# Substitutions in a minibinder against a putative Se/S carrier protein

The target was a putative Se/S carrier protein-like domain-containing protein from the Terrabacteria group, or possibly one domain of it: MRKKREQLIITFSTTTEAMRMEKFCQGQDLPGRIIPLPSEISAGCGLAWKTDPDQKPVFLEKLRQAGIEWDSMIVLKI

The starting design was a 75-residue minibinder: MTKDQKMEILLKKFKKRFARFKKERPGTPEDFYIKNARLFREGVKKIAGDNEDAIGFYLRLFDNQFEMLLEDINN

Modelled complex:
């Protein structure tokens, strides 16, 4: 059984927001990947960007500067 | 139904398939991937048509979920 680790989870209201996030992160070499949220988690459109918790300040700065929208940004053990 | 709603339903269907495989372990993860990646790709293409950006996005989602399954199984 895998031990769960803290992850930064950025959720989206729409699939369009999720696709824009992925494209932005790929273009900026920002770490992480798009995932479907586990069934236990009900948030937004059910999609999230998953990355390391230490990335939160960098993501907040870069996303705000670029006008990239998201729903919530929280640290979860998944 | 919209294309987004159809995709949501497809994603939920495969989330259940991943959860069932993780619990029951009826075969190898490789065999699970080969079958389910094909079925998922067919479903995505039926909904998205020629929208290659959307198709690519959903196929990456599927692969990322499979990597999470492998992490769960191997730890």
């Amino acid at each position: 059984m895998r031990k769960k680790r803290e992850q930064l989870i950025i959720t989206f209201s729409t699939t369009t927001e999720a696709m824009r996030m992925e494209k932005f992160c790929q273009g900026q070499d920002l770490p992480g990947r798009i995932i479907p949220l586990p069934s236990e988690i009900s948030a937004g459109c059910g999609l999230a960007w998953k990355t390391d918790p230490d990335q939160k300040p960098v993501f907040l700065e870069k996303l705000r500067q670029a006008g990239i929208e998201w729903d919530s940004m929280i640290v979860l053990k998944i | 139904m919209t294309k987004d709603q159809k995709m949501e339903i497809l994603l939920k269907k495969f989330k259940k398939r991943f959860a069932r495989f993780k619990k029951e372990r009826p075969g190898t993860p490789e065999d699970f991937y080969i079958k389910n990646a094909r079925l998922f790709r067919e479903g995505v293409k039926k909904i998205a048509g020629d929208n290659e950006d959307a198709i690519g996005f959903y196929l990456r989602l599927f692969d990322n979920q499979f990597e999470m399954l492998l992490e769960d199984i191997n730890n």

The site on the target comprised a helix bearing Ala18, Met19 and Glu22, a largely hydrophobic strand surface formed by Ile34, Ile35, Pro36 and Leu47, and the neighbouring loops. The binder laid its third helix across this surface, with acidic side chains pairing with target Arg33 and Arg2, while its first helix reached target Pro36 and Leu37.

All structures and effects described here came from computation, and none was measured experimentally. Each candidate was built from the best design at that point, called the template, and compared with it.

## Asp53 to Glu

Binder Asp53, in the third helix, only grazed target Met19. Lengthening it to Glu was predicted to leave binding essentially unchanged. The longer side chain did rest against the methionine, but this contact apparently added little, and the starting design remained the template.

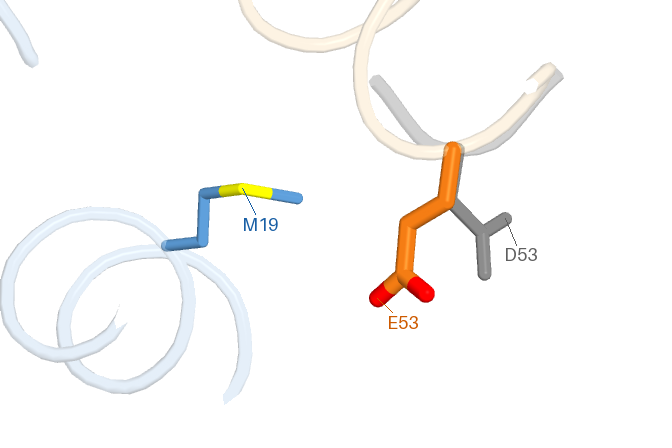
Asp53 to Glu beside target Met19, with the old side chain in gray, the new one in orange and the target in blue. Each close-up shows one of several predicted models, with close polar atoms joined by dashes; the text counts only contacts that most of the models share.

## Asn75 to Gln

At the binder's C terminus, Asn75 lay against target Arg2. Gln in its place was expected to give much the same affinity. It offered the same amide on a longer stem and kept the same partner, and it was not adopted.

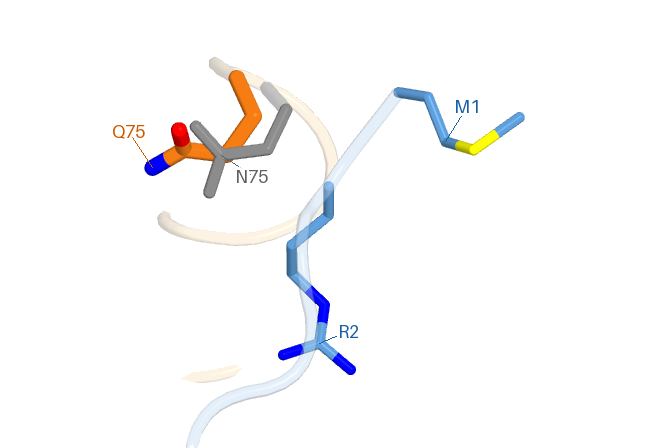
Asn75 to Gln, with target Met1 and Arg2.

## Leu61 to Lys

Leu61 sat midway along the binder's third helix, among target Ile34, Ile35, Pro36 and Leu47. Replacing it with Lys was predicted to impair binding severely, and the candidate could not be placed reliably on the target. The likely cause was the cost of burying a charge among nonpolar side chains. The template kept Leu.

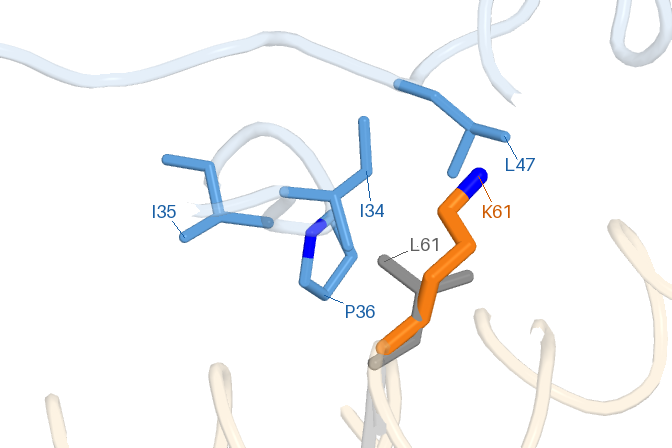
Leu61 to Lys, laid onto the template's pose, with target Ile34, Ile35, Pro36 and Leu47.

## Arg60 to Leu

Binder Arg60 leaned on target Glu22 and formed a salt bridge with it. The substitution to Leu was expected to reduce affinity and was dropped. Leu still touched that glutamate and also reached target Ile34, but nonpolar contact apparently could not make up for the lost charge pairing.

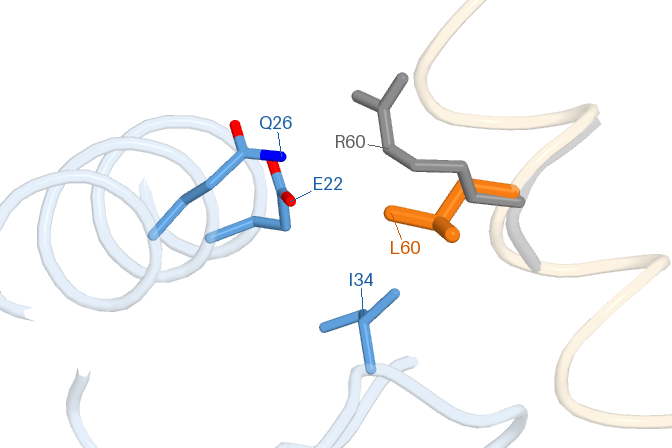
Arg60 to Leu, near target Glu22, Gln26 and Ile34.

## Asn75 to Glu

The binder's terminal Asn75, next to target Arg2, here became Glu. Predicted binding hardly moved, so Asn stayed. Glu touched target Met1, Arg2 and Lys3 and hydrogen-bonded to the Lys3 backbone. Contacts between two chain ends may have been too mobile to contribute much.

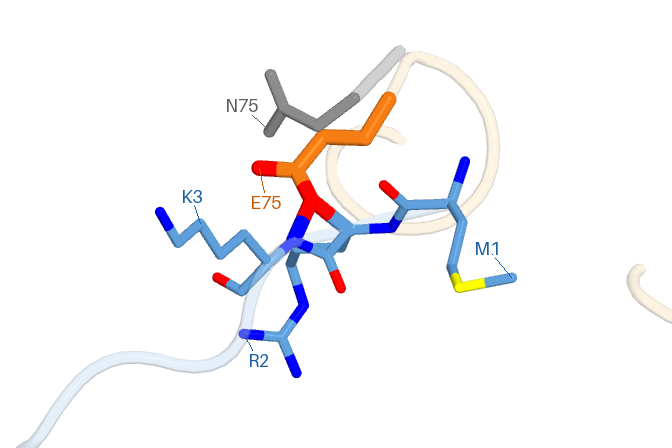
Asn75 to Glu, with target Met1, Arg2 and Lys3.

## Glu8 to Ser, Lys15 to Tyr, Met68 to Trp and Asn75 to Arg

In the binder's first helix, Glu8 brushed target Cys45, while Lys15 lay on target Pro36 and hydrogen-bonded to the Leu37 backbone. Binder Met68 and Asn75 touched target Ile35 and Arg2, respectively. Changing the four to Ser, Tyr, Trp and Arg was expected to reduce affinity sharply, and none was retained.

Ser8 remained marginal, and Tyr15 kept the proline contact without the hydrogen bond. Trp68 spread over target Arg2, Ile35, Lys50 and Ile78, and Arg75 added target Met1. Elsewhere, binder Glu71 lost its salt bridge to target Arg33, and Arg60 its packing against target Glu22. The lost polar interactions may have mattered, but no single substitution could be blamed.

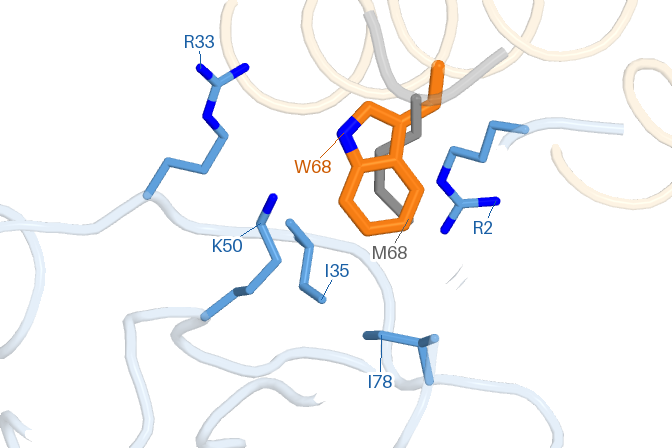
Met68 to Trp, among target Arg2, Arg33, Ile35, Lys50 and Ile78.

## Asp4 to Asn, Lys15 to Leu, Ala54 to Tyr and Gln65 to Phe

Binder Asp4 and Ala54 made glancing contact with target Thr15 and Met19, respectively. Lys15 and Gln65 both met target Pro36, with the lysine also bonding to the Leu37 backbone. Together, Asn4, Leu15, Tyr54 and Phe65 were predicted to impair binding greatly, leaving the template as it was.

Tyr54 settled on target Met19, Phe65 covered target Ile35, Pro36 and Leu47, and binder Glu8 engaged target Thr15. However, the Leu15 side chain could not hydrogen-bond, and binder Leu61 came away from target Ile35 and Pro36. The added bulk may have displaced existing packing.

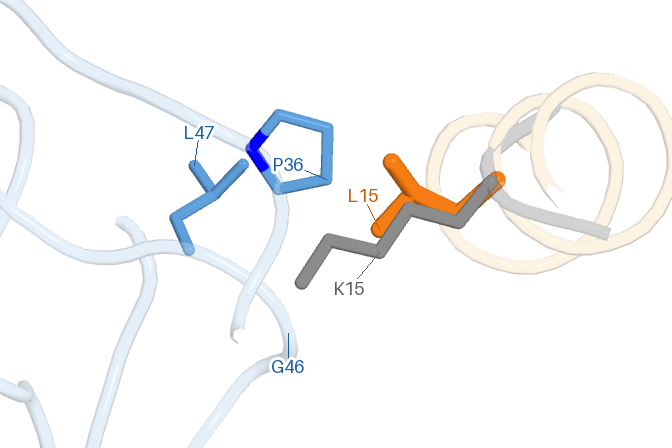
Lys15 to Leu, with the old binder laid onto the new pose, near target Pro36, Gly46 and Leu47.

## Leu61 to Pro

This candidate put Pro in place of binder Leu61, facing target Ile34, Ile35, Pro36 and Leu47. Affinity was expected to stay about level, and the substitution was not carried forward.

Pro kept the same partners. Binder Asp4, Glu8 and Leu11 gained contacts with target Thr15, Gly46 and Leu47, respectively, while Phe57 left target Ile34 and Met68 left target Ile35. A closer first helix perhaps offset those losses and the usual cost of proline in a helix.

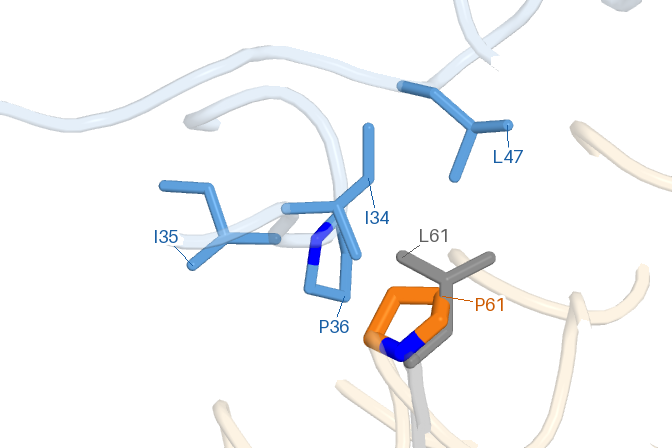
Leu61 to Pro, against target Ile34, Ile35, Pro36 and Leu47.

## Asp4 to Phe, Lys15 to Asn, Asn64 to Thr and Glu67 to Ser

Binder Asp4 skimmed target Thr15, while Lys15 and Asn64 hydrogen-bonded to the target backbone at Leu37 and Ile34. Binder Glu67 paired with target Arg33. A steep reduction in affinity was expected when they became Phe, Asn, Thr and Ser, so the candidate was set aside.

Phe4 met target Thr15 and Met19, but Asn15 and Ser67 had no lasting partners. Thr64 bonded to target Arg33 instead of the backbone, and binder Glu71 lost its bridge to that arginine. The combined loss of polar anchors was the probable cause.

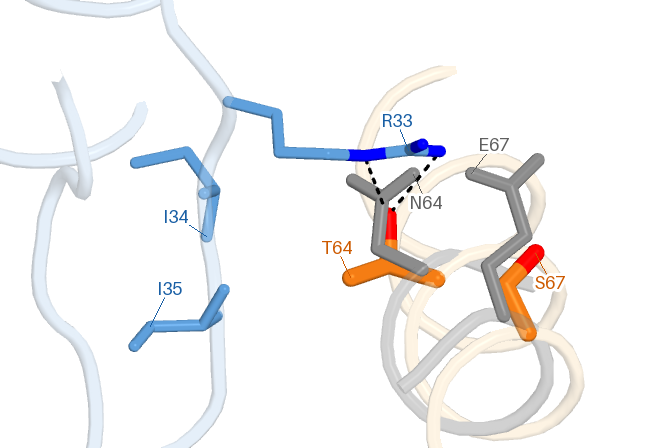
Asn64 to Thr and Glu67 to Ser, with target Arg33, Ile34 and Ile35.

## Gln65 to Ile

Binder Gln65 rested on target Pro36. Exchanging it for Ile was predicted neither to improve nor to impair binding appreciably, and Gln stayed. Ile held the proline contact, while binder Leu61 lost it and Asn75 picked up target Met1. Extra hydrophobicity here seemed to bring no net benefit.

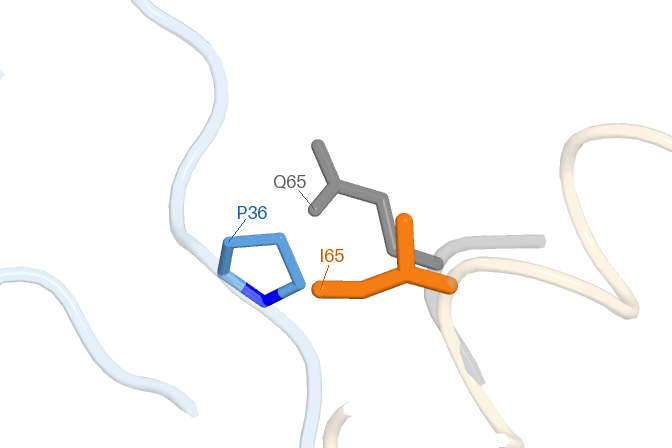
Gln65 to Ile, beside target Pro36.

## Leu61 to Gln, Met68 to Phe, Glu71 to Leu and Asp72 to Pro

Along the binder's third helix, Leu61 occupied the hydrophobic strand surface, Met68 touched target Ile35, and Glu71 and Asp72 paired with target Arg33 and Arg2. Substituting Gln, Phe, Leu and Pro was predicted to impair binding drastically, and the template stood. No dependable bound arrangement emerged. A buried polar group, the removal of the acids and a proline in the helix could each have contributed.

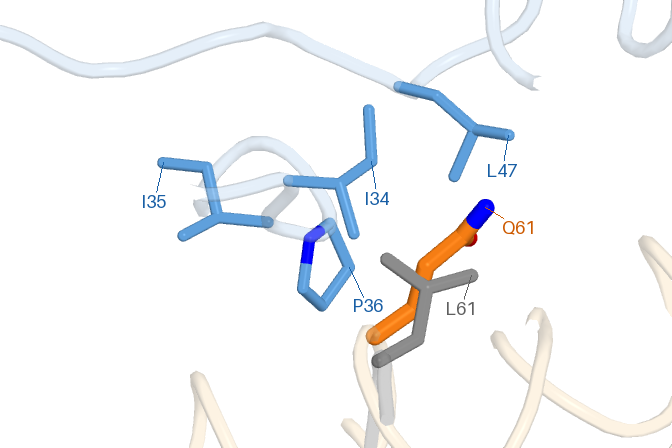
Leu61 to Gln, laid onto the template's pose, with target Ile34, Ile35, Pro36 and Leu47.

## Glu8 to Leu

Glu8, in the binder's first helix, scarcely reached target Cys45. Changing it to Leu was expected to enhance affinity, and this candidate became the template. Leu nestled against target Thr15 and Leu47. The gain could have come from that packing, from removing an acid near the backbone carbonyls of the target's loop, or from both.

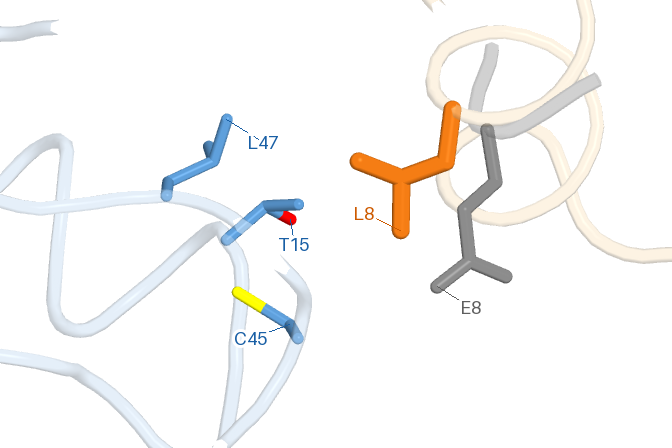
Glu8 to Leu, with target Thr15, Cys45 and Leu47.

## Leu61 to Ala

On the template carrying Leu8, binder Leu61 was trimmed to Ala where it had met target Ile34, Ile35, Pro36 and Leu47. This was predicted to improve binding, and Ala61 was carried forward.

Ala itself touched only target Ile34 and Ile35. However, binder Asp4 gained a hydrogen bond to the target's Thr15 backbone, and Leu11 reached target Gly46 and Leu47. Binder Leu8 and Arg60 gave up their packing against target Thr15 and Glu22. A smaller nonpolar residue probably let the binder reseat itself, as Pro had, while suiting the helix better.

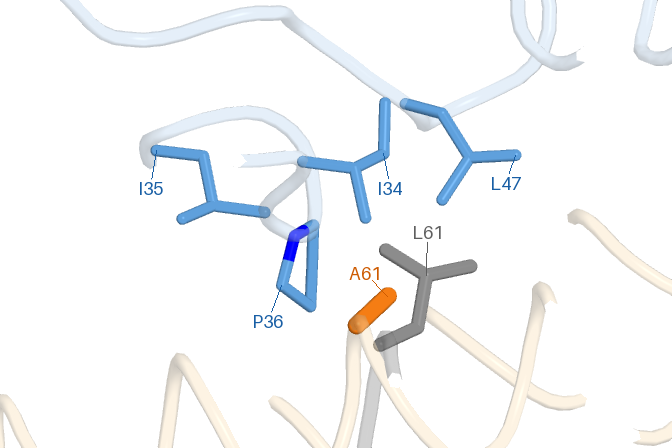
Leu61 to Ala, facing target Ile34, Ile35, Pro36 and Leu47.

## Asp4 to Ile, Phe57 to Trp, Asn64 to Asp and Glu71 to Ser

Binder Asp4 now hydrogen-bonded to target Thr15, and Phe57 sat among target Thr15, Ala18, Met19, Glu22, Ile34 and Leu47. Asn64 held the target's Ile34 backbone, and Glu71 paired with target Arg33. With Ile, Trp, Asp and Ser in their places, expected affinity fell a long way, and the candidate was discarded.

Its position on the target was too uncertain for contacts to be read. Trp may have been too large, and the other substitutions altered groups that had made polar interactions.

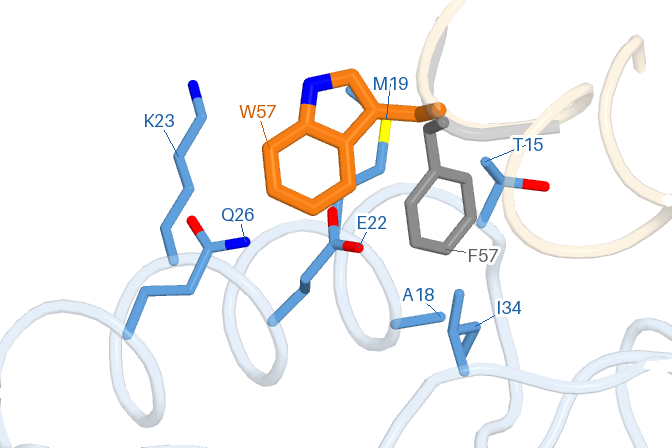
Phe57 to Trp, laid onto the template's pose, with target residues including Ala18, Met19, Glu22 and Ile34.

## Asp4 to Ser, Leu8 to Arg, Asp53 to Phe and Tyr58 to Met

Binder Asp4 and Tyr58 both hydrogen-bonded to target Thr15, and the tyrosine also lay against it and target Leu47. Leu8 skirted the target loop from Gly44 to Gly46, and Asp53 grazed target Met19. The combination of Ser4, Arg8, Phe53 and Met58 was predicted to impair binding and was not kept.

Ser4 preserved the bonds to target Thr15, and Arg8 bonded to the target backbone at Ser42 and Gly44. Phe53 and Met58 made only faint contact. Losing the tyrosine's interactions was a plausible cause, although that substitution was never tested alone.

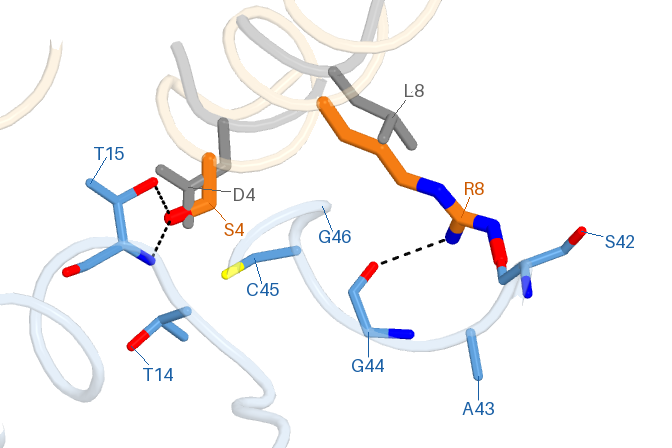
Asp4 to Ser and Leu8 to Arg, with target Thr14, Thr15 and the loop from Ser42 to Gly46.

## Gln65 to Tyr

Binder Gln65, still on target Pro36, was replaced by Tyr. No appreciable change in affinity was expected, and the template kept Gln. The ring had the same partner, and binder Leu11 and Lys15 also gained packing against that proline. The contacts did not explain why this brought no benefit.

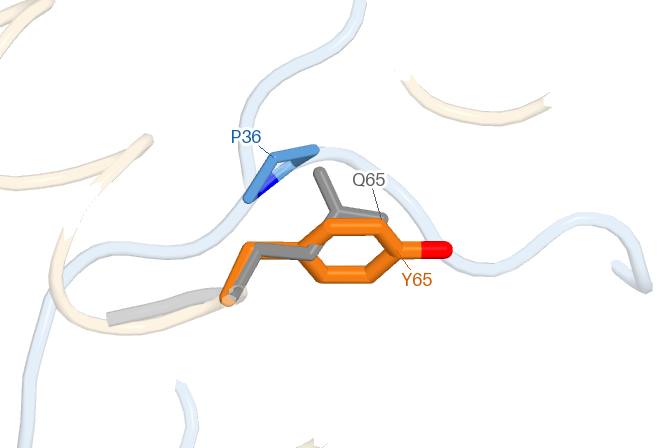
Gln65 to Tyr, beside target Pro36.

## Leu8 to Met, Leu11 to Tyr, Gln65 to Leu and Glu71 to Leu

Binder Leu8 lay at the edge of the target loop, and Leu11 touched target Gly46 and Leu47. Gln65 met target Pro36, and Glu71 bridged to target Arg33. Introducing Met8, Tyr11, Leu65 and Leu71 was expected to reduce affinity, so the template was unchanged.

Met8 lay on target Cys45 and Gly46, Tyr11 on target Pro36 and Leu47, and Leu65 on the same proline. Leu71 traded the salt bridge for contact with target Arg2. That trade or the bulk at position 11 might have been responsible.

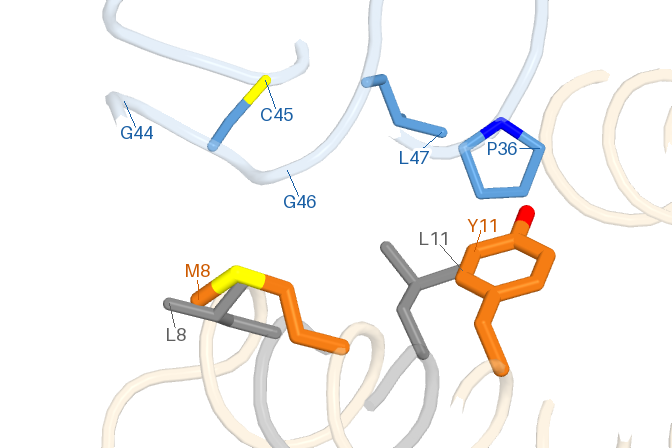
Leu11 to Tyr and Leu8 to Met, with target Pro36 and Gly44 through Leu47.

## Leu8 to Lys, Ala37 to Arg, Ala54 to Val and Phe57 to Leu

Binder Leu8 only brushed the target loop, and Ala37, in the second helix, had no persistent target partner. Ala54 touched target Met19, and Phe57 filled the space between the target's helix and strands. Changing them to Lys, Arg, Val and Leu was predicted to improve binding, and all four entered the template.

Lys8 hydrogen-bonded to the target backbone at Ser42 and Gly44 and lay along Cys45 and Gly46. Val54 reached target Thr15 as well as Met19, Leu57 kept all the phenylalanine's partners except Thr15, and Arg37 stayed off the interface. Binder Asp4 also met target Thr14, while Leu11 and Lys15 closed onto target Pro36. Loop bonding and a snugger fit probably helped, but their shares could not be separated.

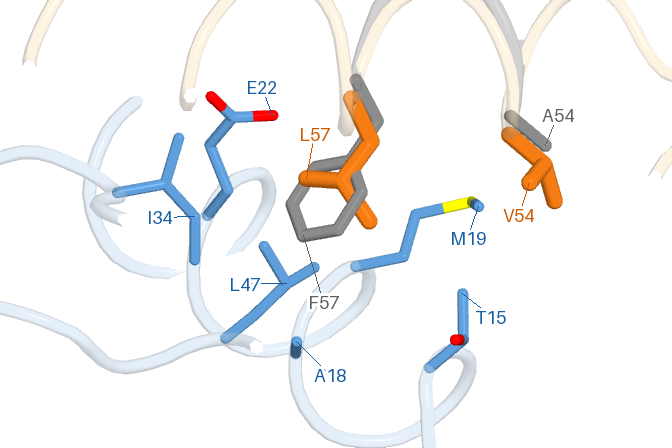
Phe57 to Leu and Ala54 to Val, with target Thr15, Ala18, Met19, Glu22, Ile34 and Leu47.

## Leu57 to Ile

Binder Leu57 contacted target Ala18, Met19, Glu22, Ile34 and Leu47. Its isomer Ile was predicted to bind about equally well, and Leu was retained. Ile kept the same neighbours, which probably mattered more than the contacts that binder Leu11, Asp53 and Met68 lost with target Leu47, Met19 and Lys50, respectively.

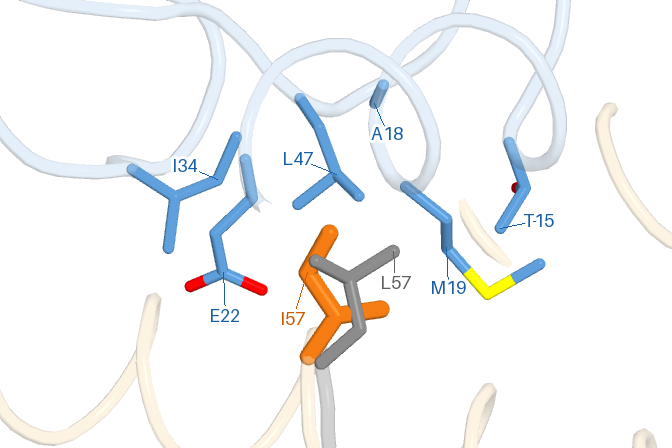
Leu57 to Ile, among target Thr15, Ala18, Met19, Glu22, Ile34 and Leu47.

## The resulting design and the target's preferences

The best design carried Glu8 to Lys, Ala37 to Arg, Ala54 to Val, Phe57 to Leu and Leu61 to Ala, which together were expected to enhance affinity greatly over the start: MTKDQKMKILLKKFKKRFARFKKERPGTPEDFYIKNRRLFREGVKKIAGDNEDVIGLYLRAFDNQFEMLLEDINN

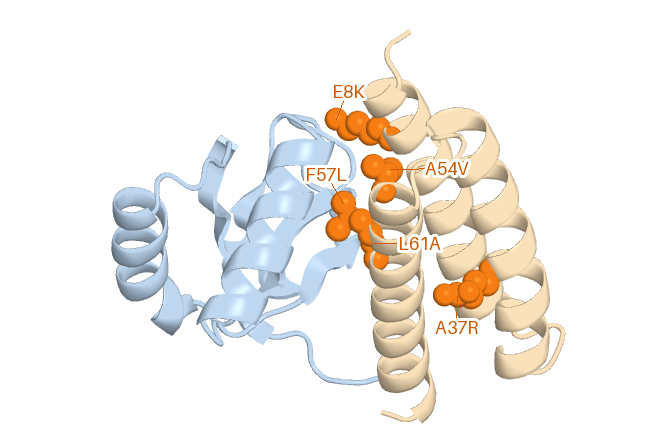
The final complex, with the target in pale blue, the binder in pale orange and the side chains that differ from the start as orange spheres.

The predictions favored a nonpolar centre of modest size on the binder's third helix. Ala suited position 61 best, over target Ile34, Ile35 and Pro36. Leu and Ile served about equally at 57, with Val54 nearby on target Thr15 and Met19. At position 8, Leu outperformed Glu, and the best design used Lys to reach the target's loop backbone, although similar bonds from Arg did not rescue another combination.

Around that centre, the predictions favored keeping polar anchors. The clearest was the salt bridge from binder Arg60 to target Glu22. The best design also had hydrogen bonds from Lys15 and Asn64 to the target backbone and from Asp4 and Tyr58 to target Thr15, and it paired Asp72 with target Arg2, though these positions were only ever changed in groups.

Single substitutions at binder positions 53, 65 and 75 made little predicted difference. The changes to avoid were a buried charge at 61, loss of the positive charge at 60 and, less certainly, combinations that added bulk while removing polar anchors.